# Recognition of a DUF302 Domain by a Two-Helix Minibinder

The target is a DUF302 domain-containing protein from Actinomycetes.

Target sequence: MSTFPVRRLDVAVPSLSDFRQSYEAAVPPVPEEELESLIRREASWPEITALIDAAAPHGFMIFEKNAAHPVFRRAGHQAICFWYLMGNHTIAERMYRHDPRTMLYAPLRTAIWQDEAGAAWFSVDQPSTHFAGLGIPEVTEVGVELDRKLAALLDFLGTDVPDALLRS

Starting binder sequence: MLTPEEKEERRRRNRRRYIRRLAEADKRYFQLRAKIIEKYGGKLSPEELAKILEELQRALLKELRALFEEYEEEEAEDEE

Folding the sequences together gives this model.
């Protein structure tokens, strides 16, 4: 059993729908069909990373997305939540080579959500705080790199950038 | 001699410059990576190509550390 501190980042966004549209445009889906084809023909790692690099203009792709709120609306709740898994196989490999348990925290889990009062947010756990929990210096360093990539993405999307992502 | 408002404006400017340089470093890395794969992907063994790409990646990490150190120095000067 291992315990370690993790920092959740909550970033206010002015419009849930506008931010969601911008976020999903900036973070395109994983090219699953092309990736499966490369794996089937036993393509080299550099060939796979070339596909990944071309598909991730800001260093991230969406692995999965889901609208969580429709089912809970049936229980009477008005809060809105879209959650995502976002990541990059090239970056993840630099951690996976040291410890496959890094896949507990990669891809990153993000959420775009609105409370019942109407305030909208983007939330994600600070990558470096999750990955540092494994106690492997090389993995921690990639976690800090992910903080910087996330900062650049949030800046591109026009949101405030939490100081924690810039000073880790 | 800066007013509190002028100090805050300089901090915002330094922070924006740092974030911009992070994004530029990342973009340069991916552009160089793509060029190396295009030029050498059919000519080098997978192992040789991987070593070159790993060196490029280490250079990115080194640059990110240097950018952070420069940003910290600028912030320390503003707090004087």
């Amino acid at each position: 059993m291992s315990t370690f501190p993790v920092r959740r980042l909550d970033v206010a966004v002015p419009s849930l729908s506008d931010f969601r549209q911008s976020y999903e445009a900036a973070v395109p889906p994983v090219p699953e069909e092309e990736l499966e084809s490369l794996i089937r023909r036993e393509a080299s790692w550099p060939e796979i990373t070339a596909l990944i690099d071309a598909a991730a203009p800001h260093g991230f792709m969406i692995f999965e997305k889901n609208a969580a709120h429709p089912v809970f609306r049936r229980a009477g709740h008005q809060a809105i939540c879209f959650w995502y898994l976002m990541g990059n196989h090239t970056i993840a490999e630099r951690m996976y080579r040291h410890d496959p348990r890094t896949m507990l925290y990669a891809p990153l889990r993000t959420a775009i959500w609105q409370d019942e009062a109407g305030a909208a947010w983007f939330s994600v756990d600070q990558p470096s705080t999750h990955f540092a929990g494994l106690g492997i210096p090389e993995v921690t360093e990639v976690g800090v790199e992910l903080d910087r990539k996330l900062a650049a993405l949030l800046d591109f999307l026009g949101t405030d950038v939490p100081d924690a992502l810039l000073r880790s | 001699m800066l007013t509190p408002e002028e100090k805050e404006e300089r901090r915002r400017r330094n922070r924006r410059r740092y974030i911009r340089r992070l994004a530029e470093a990342d973009k340069r890395y991916f552009q160089l990576r793509a060029k190396i794969i295009e030029k050498y992907g059919g000519k080098l063994s997978p192992e040789e190509l991987a070593k070159i790409l790993e060196e490029l990646q280490r250079a990115l990490l080194k640059e990110l550390r240097a950018l952070f150190e420069e940003y910290e120095e600028e912030e320390a000067e503003d707090e004087e």

Every structure and every effect on binding described here comes from a structure prediction model's own scoring of the interface; nothing has been measured.

## 1. Arginine 15 to methionine, tyrosine 18 to valine, leucine 22 to tryptophan, glutamate 54 to tyrosine

Three of these mutations fall on the binder's first helix and the fourth on its second. Methionine removes the positive charge of Arg15, valine replaces the ring and hydroxyl of Tyr18 with a small aliphatic group, tryptophan enlarges Leu22, and tyrosine exchanges the acid of Glu54 for an aromatic ring. The model finds no reliable placement for the starting design on the target, so what the old residues touch cannot be said.

The modelled interface deteriorates, and the starting design remains the working design. The new side chains have no dependable placement either. With four mutations made together and no contacts to read, the result cannot be assigned to any one of them.

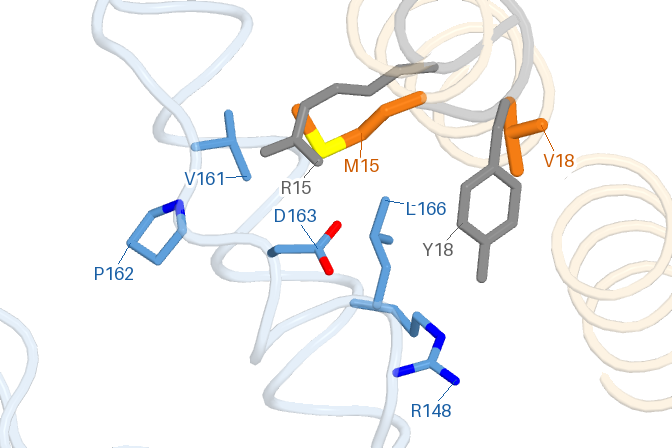
Binder mutations arginine 15 to methionine and tyrosine 18 to valine near target residues Arg148, Val161, Pro162, Asp163 and Leu166, with old side chains in gray, new ones in orange and target residues in blue. Throughout, dashed lines are the polar contacts of just the one model drawn; some don't hold up in repeat predictions, and the text doesn't count them.

## 2. Aspartate 26 to serine, leucine 61 to arginine

Asp26, on the binder's first helix, loses its negative charge and becomes a small polar residue. Leu61, on the second helix, changes from a greasy side chain to a long, positively charged one. The working design still has no trustworthy pose, so neither old residue has a known partner.

The pair is predicted to bind worse, and both mutations are dropped. No reliable contacts appear for Ser26 or Arg61. Both change the binder's charge, but nothing in the model shows whether that is the cause.

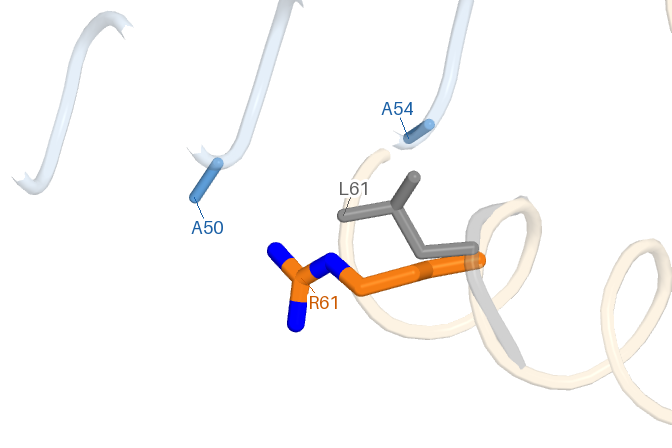
Binder mutation leucine 61 to arginine, with the old binder laid onto the new pose, near target residues Ala50 and Ala54.

## 3. Tyrosine 18 to arginine, isoleucine 37 to serine

Both positions are on the first helix. At 18, an aromatic residue gives way to a charged one; at 37, a branched aliphatic side chain gives way to a small polar one. Neither Tyr18 nor Ile37 has an interpretable contact in the working design.

This step also leaves the design with a poorer predicted interface, and the working design stands. Arg18 and Ser37 cannot be placed with confidence. Both mutations remove nonpolar surface, which may be costly, though the pair does not show which matters more.

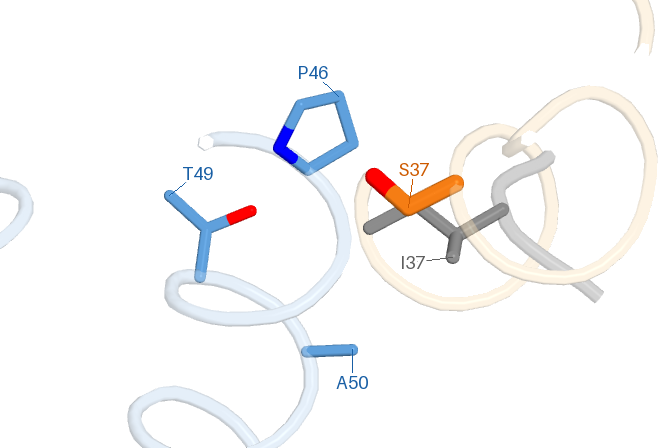
Binder mutation isoleucine 37 to serine near target residues Pro46, Thr49 and Ala50.

## 4. Glutamate 9 to arginine, arginine 33 to phenylalanine, glutamine 57 to aspartate, lysine 62 to arginine

Positions 9 and 33 are on the first helix, 57 and 62 on the second. Glu9 reverses its charge, Arg33 trades a charge for an aromatic ring, Gln57 gains a negative charge, and Lys62 keeps its positive charge in a different shape. None of the four old residues has a dependable contact to compare.

The combination is predicted to bind worse, so none of it is kept. The pose remains uncertain, and the contacts offer no explanation. Lysine to arginine is the mildest of the four changes, but the step does not test it alone.

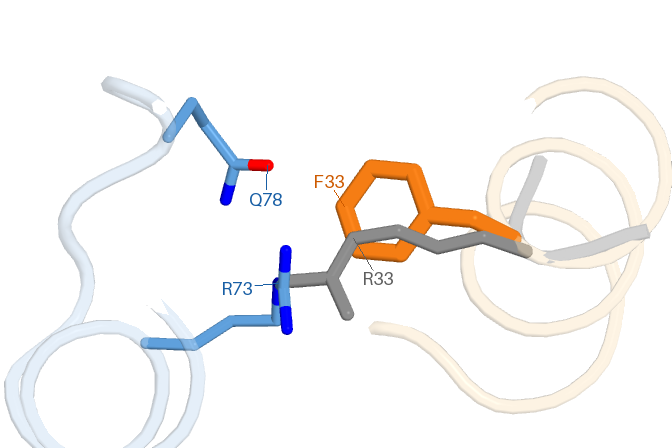
Binder mutation arginine 33 to phenylalanine, with the old binder laid onto the new pose, near target residues Arg73 and Gln78.

## 5. Leucine 22 to arginine, alanine 23 to glycine, isoleucine 37 to arginine, arginine 65 to methionine

The first helix takes three of these mutations. Arginine replaces nonpolar residues at 22 and 37, and glycine removes the small methyl group of Ala23. On the second helix, Arg65 loses its charge to methionine. As before, the old residues have no reliably modelled partners.

The modelled interface deteriorates, and the working design is unchanged. No new contact can be trusted. Glycine generally makes a helix more flexible, so Ala23 to glycine may contribute, but three other mutations accompany it.

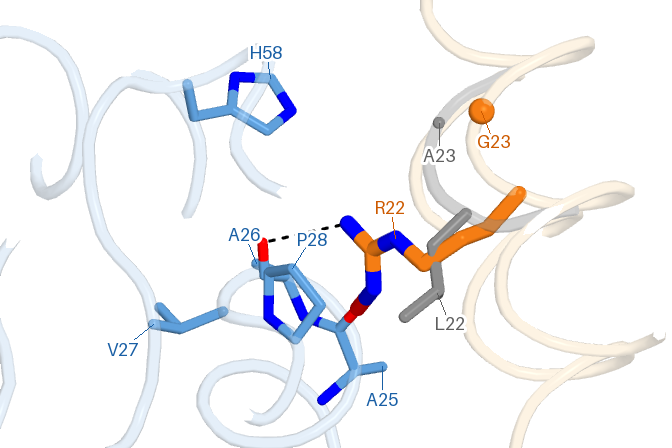
Binder mutations leucine 22 to arginine and alanine 23 to glycine, with the old binder laid onto the new pose, near target residues Ala25, Ala26, Val27, Pro28 and His58.

## 6. Phenylalanine 68 to glutamine

This single mutation is on the second helix. It replaces a large aromatic ring with a polar, uncharged amide. Phe68 has no known partner, because the working design still lacks a reliable pose.

The design is predicted to bind better, and Gln68 is carried forward. Its side chain now hydrogen-bonds to the target's Arg148 and to the backbone of Ser168. A likely reason is polarity: an amide can form these hydrogen bonds, while a phenylalanine side chain cannot.

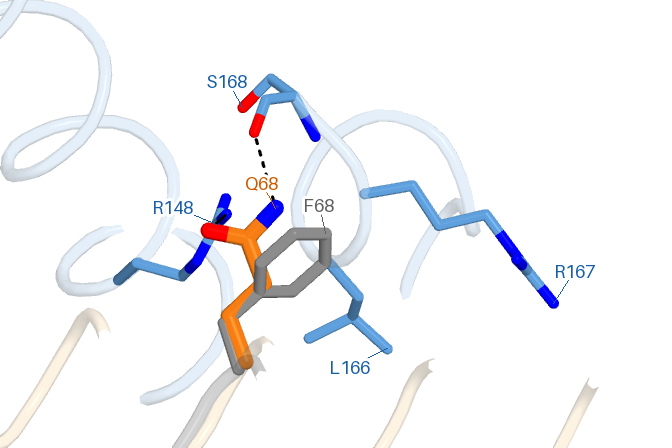
Binder mutation phenylalanine 68 to glutamine near target residues Arg148, Leu166, Arg167 and Ser168.

## 7. Leucine 64 to glutamate

Leu64 is on the second helix, where it makes only slight contact with the target's Glu145. The mutation puts a negatively charged side chain in place of an aliphatic one.

The predicted interface worsens, and leucine stays at 64. The model no longer gives a reliable pose, so Glu64 has no contacts to describe. Since this mutation is tested alone, the loss belongs to it; repulsion between Glu64 and the target's Glu145, both negative, is a plausible cause.

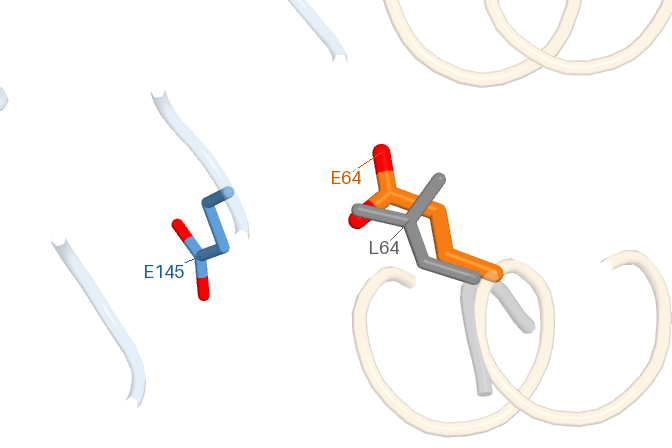
Binder mutation leucine 64 to glutamate near target residue Glu145.

## 8. Leucine 61 to valine

Leu61, also on the second helix, rests against the target's Glu145. Valine keeps the side chain nonpolar but makes it shorter.

This time the modelled interface improves, and Val61 enters the working design. The new side chain makes light contact with the target's Arg94, Glu141 and Glu145. Elsewhere, the binder's Arg15 now packs against Val161, while Tyr18 gives up a hydrogen bond to the backbone of Leu166. The smaller side chain may let the helices settle together better, though the contacts show a trade and not a clear gain.

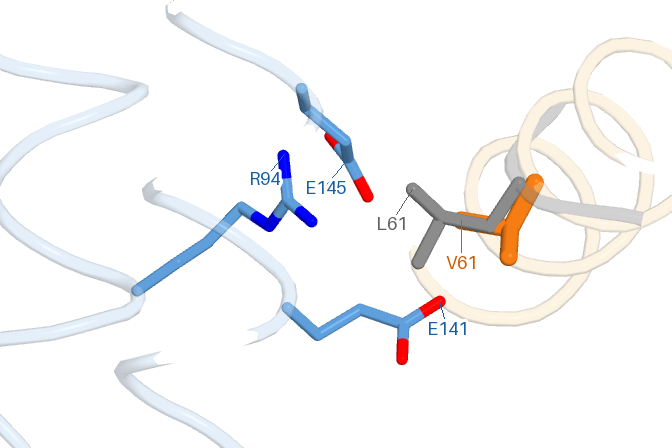
Binder mutation leucine 61 to valine near target residues Arg94, Glu141 and Glu145.

## 9. Proline 46 to threonine

The binder's Pro46, on the second helix, packs against the target's Ser44. Threonine is similar in size but brings a hydroxyl group and lacks proline's ring.

The prediction hardly moves, and the working design keeps proline. Thr46 only grazes Ser44 and the target's own Pro46. The looser contact has little predicted cost, perhaps because this small contact contributes little to begin with.

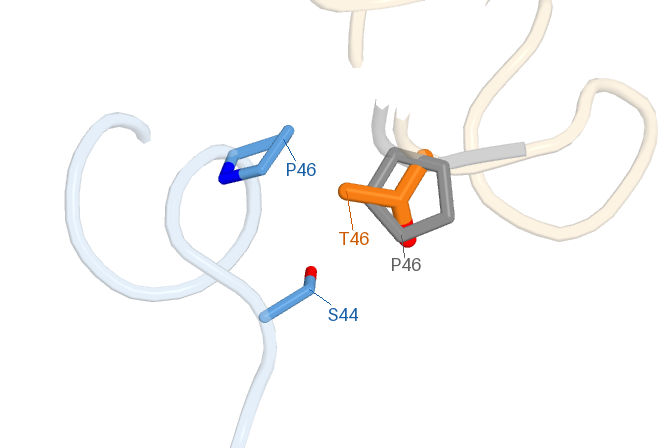
Binder mutation proline 46 to threonine near target residues Ser44 and Pro46.

## 10. Arginine 33 to lysine, alanine 50 to threonine

Arg33, on the first helix, packs on the target's Thr49, forms a salt bridge with Asp53 and hydrogen-bonds to Thr90. Ala50, on the second helix, has no lasting contact with the target. Lysine preserves the positive charge at 33, while threonine adds size and a hydroxyl at 50.

The gain in predicted binding is large, and both mutations are kept. Lys33 retains the salt bridge with Asp53, packs against it and hydrogen-bonds to Thr49. Thr50 lightly touches the target's Pro46, and the binder's Leu53 now packs there too, although Ile37 loses its packing on Thr49. The added contact around Pro46 may help, but the two mutations cannot be credited separately.

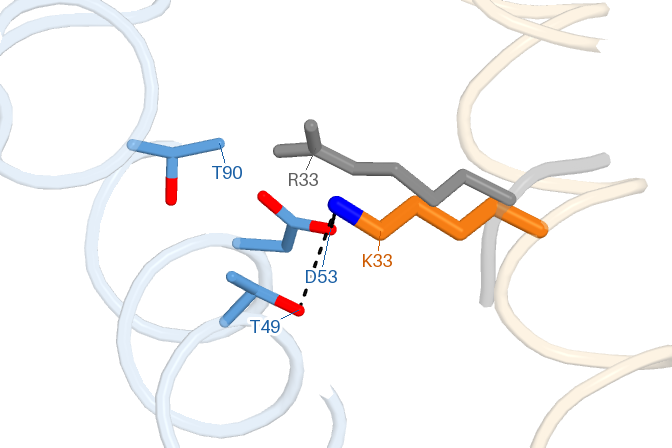
Binder mutation arginine 33 to lysine near target residues Thr49, Asp53 and Thr90.

## 11. Threonine 50 to leucine, glutamate 79 to glutamine

Both positions are on the second helix. Thr50 makes a light contact with the target's Pro46, and Glu79 a light one with Arg167. Leucine is larger and fully aliphatic; glutamine is close in size to glutamate but uncharged.

Predicted binding stays level, and neither mutation is adopted. Leu50 packs on the target's Trp45 and Pro46, whereas Gln79 has no lasting contact. The extra nonpolar packing may be offset by the lost attraction between Glu79 and Arg167, but the paired test leaves this open.

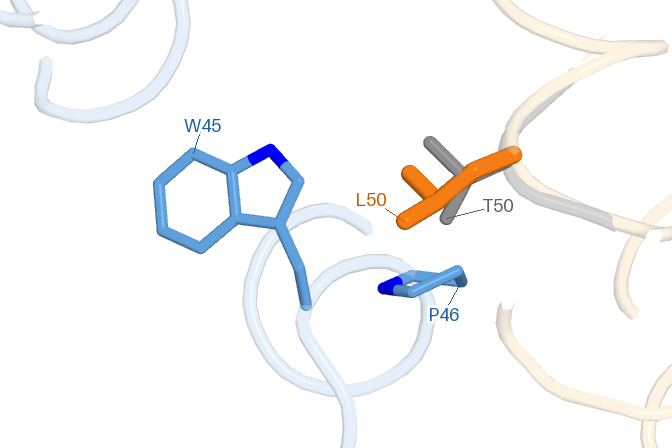
Binder mutation threonine 50 to leucine near target residues Trp45 and Pro46.

## 12. Valine 61 to isoleucine

Val61 now lightly touches the target's Arg94 and Glu145. Isoleucine has the same branched, aliphatic character and is one carbon longer.

The change makes essentially no difference to the prediction, and valine remains. Ile61 brushes Arg94, Glu141 and Glu145, so it reaches one more residue without gaining firm contact. The extra carbon probably finds too little nonpolar surface here to matter.

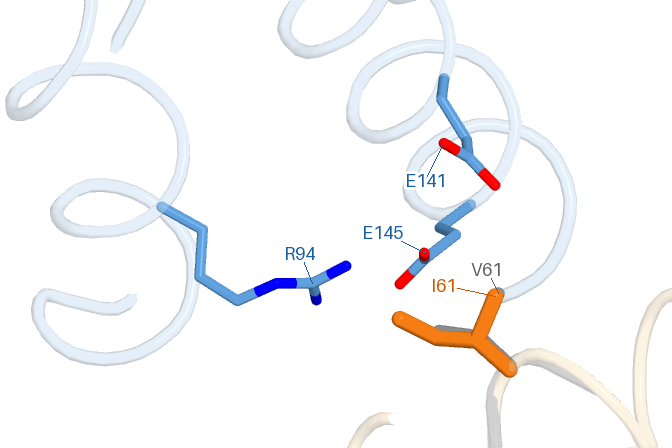
Binder mutation valine 61 to isoleucine near target residues Arg94, Glu141 and Glu145.

## 13. Phenylalanine 30 to valine, tyrosine 71 to phenylalanine

Phe30, on the first helix, packs on the target's Asp53. Tyr71, on the second, lightly touches Leu166. Valine replaces an aromatic ring with a much smaller group, and phenylalanine removes only the tyrosine hydroxyl.

The design is predicted to bind better, and both mutations are carried forward. Yet Val30 still packs on Asp53, and Phe71 still touches Leu166 lightly. The visible gain lies elsewhere, in a salt bridge between the binder's Arg11 and the target's Asp163. This pairing of opposite charges may contribute, but the contacts at the mutated positions do not explain the improvement.

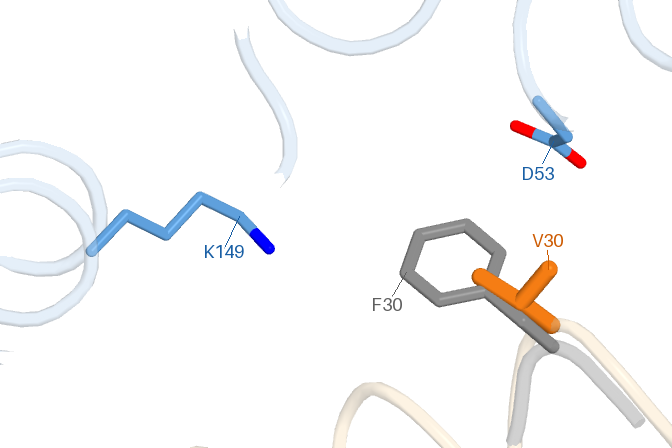
Binder mutation phenylalanine 30 to valine near target residues Asp53 and Lys149.

## 14. Leucine 22 to glutamate

Leu22, on the first helix, packs on the target's Arg148. Glutamate introduces a negative charge beside this positively charged residue.

The modelled interface is practically unchanged, and leucine is retained. Glu22 still packs on Arg148, but no salt bridge between them appears. The binder's Arg20 does gain one with Asp155. Any benefit from the added charge may be balanced by the loss of nonpolar surface.

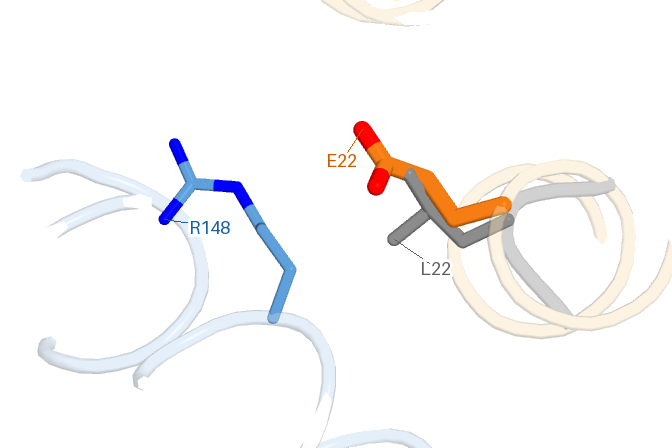
Binder mutation leucine 22 to glutamate near target residue Arg148.

## 15. Arginine 15 to lysine, lysine 33 to threonine, leucine 49 to tyrosine, glutamine 57 to aspartate

On the first helix, Arg15 hydrogen-bonds to the backbone of Val161, forms a salt bridge with Asp163 and packs on Leu166. Lys33 has its salt bridge and packing with Asp53, plus a hydrogen bond to Thr49. On the second helix, Leu49 packs on the target's Pro46 and Gln57 on Arg94. The mutations keep the charge at 15, remove it at 33, add an aromatic ring at 49 and introduce an acid at 57.

Together they are predicted to bind worse, and the working design is left as it was. Lys15 preserves its predecessor's main interactions, Tyr49 reaches Trp45 and Thr49 as well as Pro46, and Asp57 gains a salt bridge with Arg94. Against this, Thr33 has only a hydrogen bond to Asp53, and Arg11 loses its salt bridge with Asp163. Lost charge pairing may outweigh the new contacts, although no single mutation can be blamed.

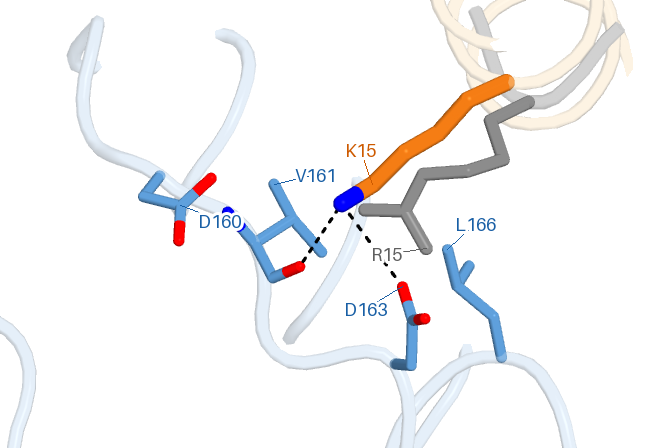
Binder mutation arginine 15 to lysine near target residues Asp160, Val161, Asp163 and Leu166.

## 16. Tyrosine 18 to phenylalanine, tyrosine 29 to histidine, glycine 41 to leucine, arginine 58 to glutamate

Tyr18, on the first helix, packs on the target's Arg148 and Leu166 and hydrogen-bonds to Arg148. Tyr29 on the same helix, Gly41 in the loop and Arg58 on the second helix have no lasting target contacts. The mutations remove a hydroxyl at 18, exchange one ring for another at 29, add an aliphatic side chain at 41 and reverse the charge at 58.

The modelled interface improves, and all four mutations are kept. Phe18 maintains the packing on Arg148 and Leu166, while Gln68 now hydrogen-bonds to Arg148. Leu41 packs on Glu47, and Ile37 packs on Thr49 and Ala50. Lys33 loses its hydrogen bond to Thr49 and its packing on Asp53 but keeps the salt bridge. The added nonpolar contact at 41 is one plausible contributor; His29 and Glu58 still touch nothing lasting.

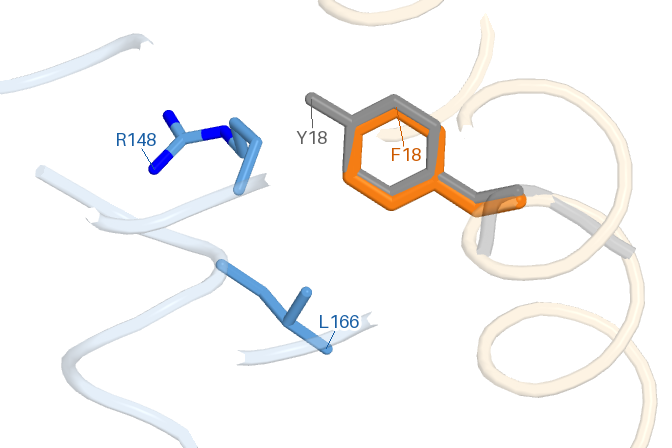
Binder mutation tyrosine 18 to phenylalanine near target residues Arg148 and Leu166.

## The best design

The design from step 16 is the best overall, with a confident modelled interface and a large predicted improvement over the starting design.

Final binder sequence: MLTPEEKEERRRRNRRRFIRRLAEADKRHVQLKAKIIEKYLGKLSPEELTKILEELQEALVKELRALQEEFEEEEAEDEE

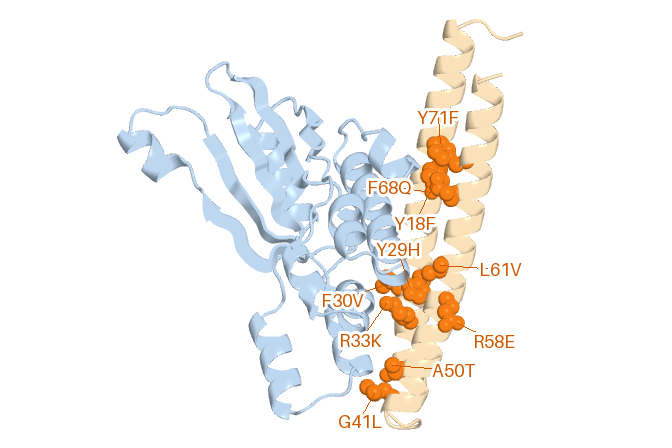
The whole final complex, with the target in pale blue, the binder in pale orange and the side chains that differ from the starting design shown as orange spheres.

## What this target wants from a binder

The predictions favor a two-helix binder that matches charges around a nonpolar core. On the first helix, positions 11 and 15 need positive side chains for the target's Asp163, and position 33 needs one for Asp53. Lysine serves well at 33 in the best design; phenylalanine and threonine appear there only in combinations predicted to be worse. Asp26 pairs with Lys149.

Between these charges, Phe18, Ile19, Leu22 and Ile37 supply nonpolar contact. Polar or charged replacements at 18 and 37 occur only in weaker combinations, so the case for avoiding them is suggestive. Position 22 is more tolerant, since glutamate alone changes little.

On the second helix, Leu49 and Leu53 pack on the target's Pro46, Glu54 pairs with Arg97, Arg65 with Glu141, and Glu75 with Arg167. Position 61 favors a small aliphatic residue: valine is predicted to be better than leucine, and isoleucine about equal to valine. Position 68 favors glutamine, whose amide bonds to Arg148 and nearby backbone.

The clearest thing to avoid is a negative charge at 64, close to the target's Glu145. Giving up the positive charge at 33 also looks unwise, though that evidence comes from grouped mutations. New contacts alone are a poor guide: several steps gain them with no predicted benefit.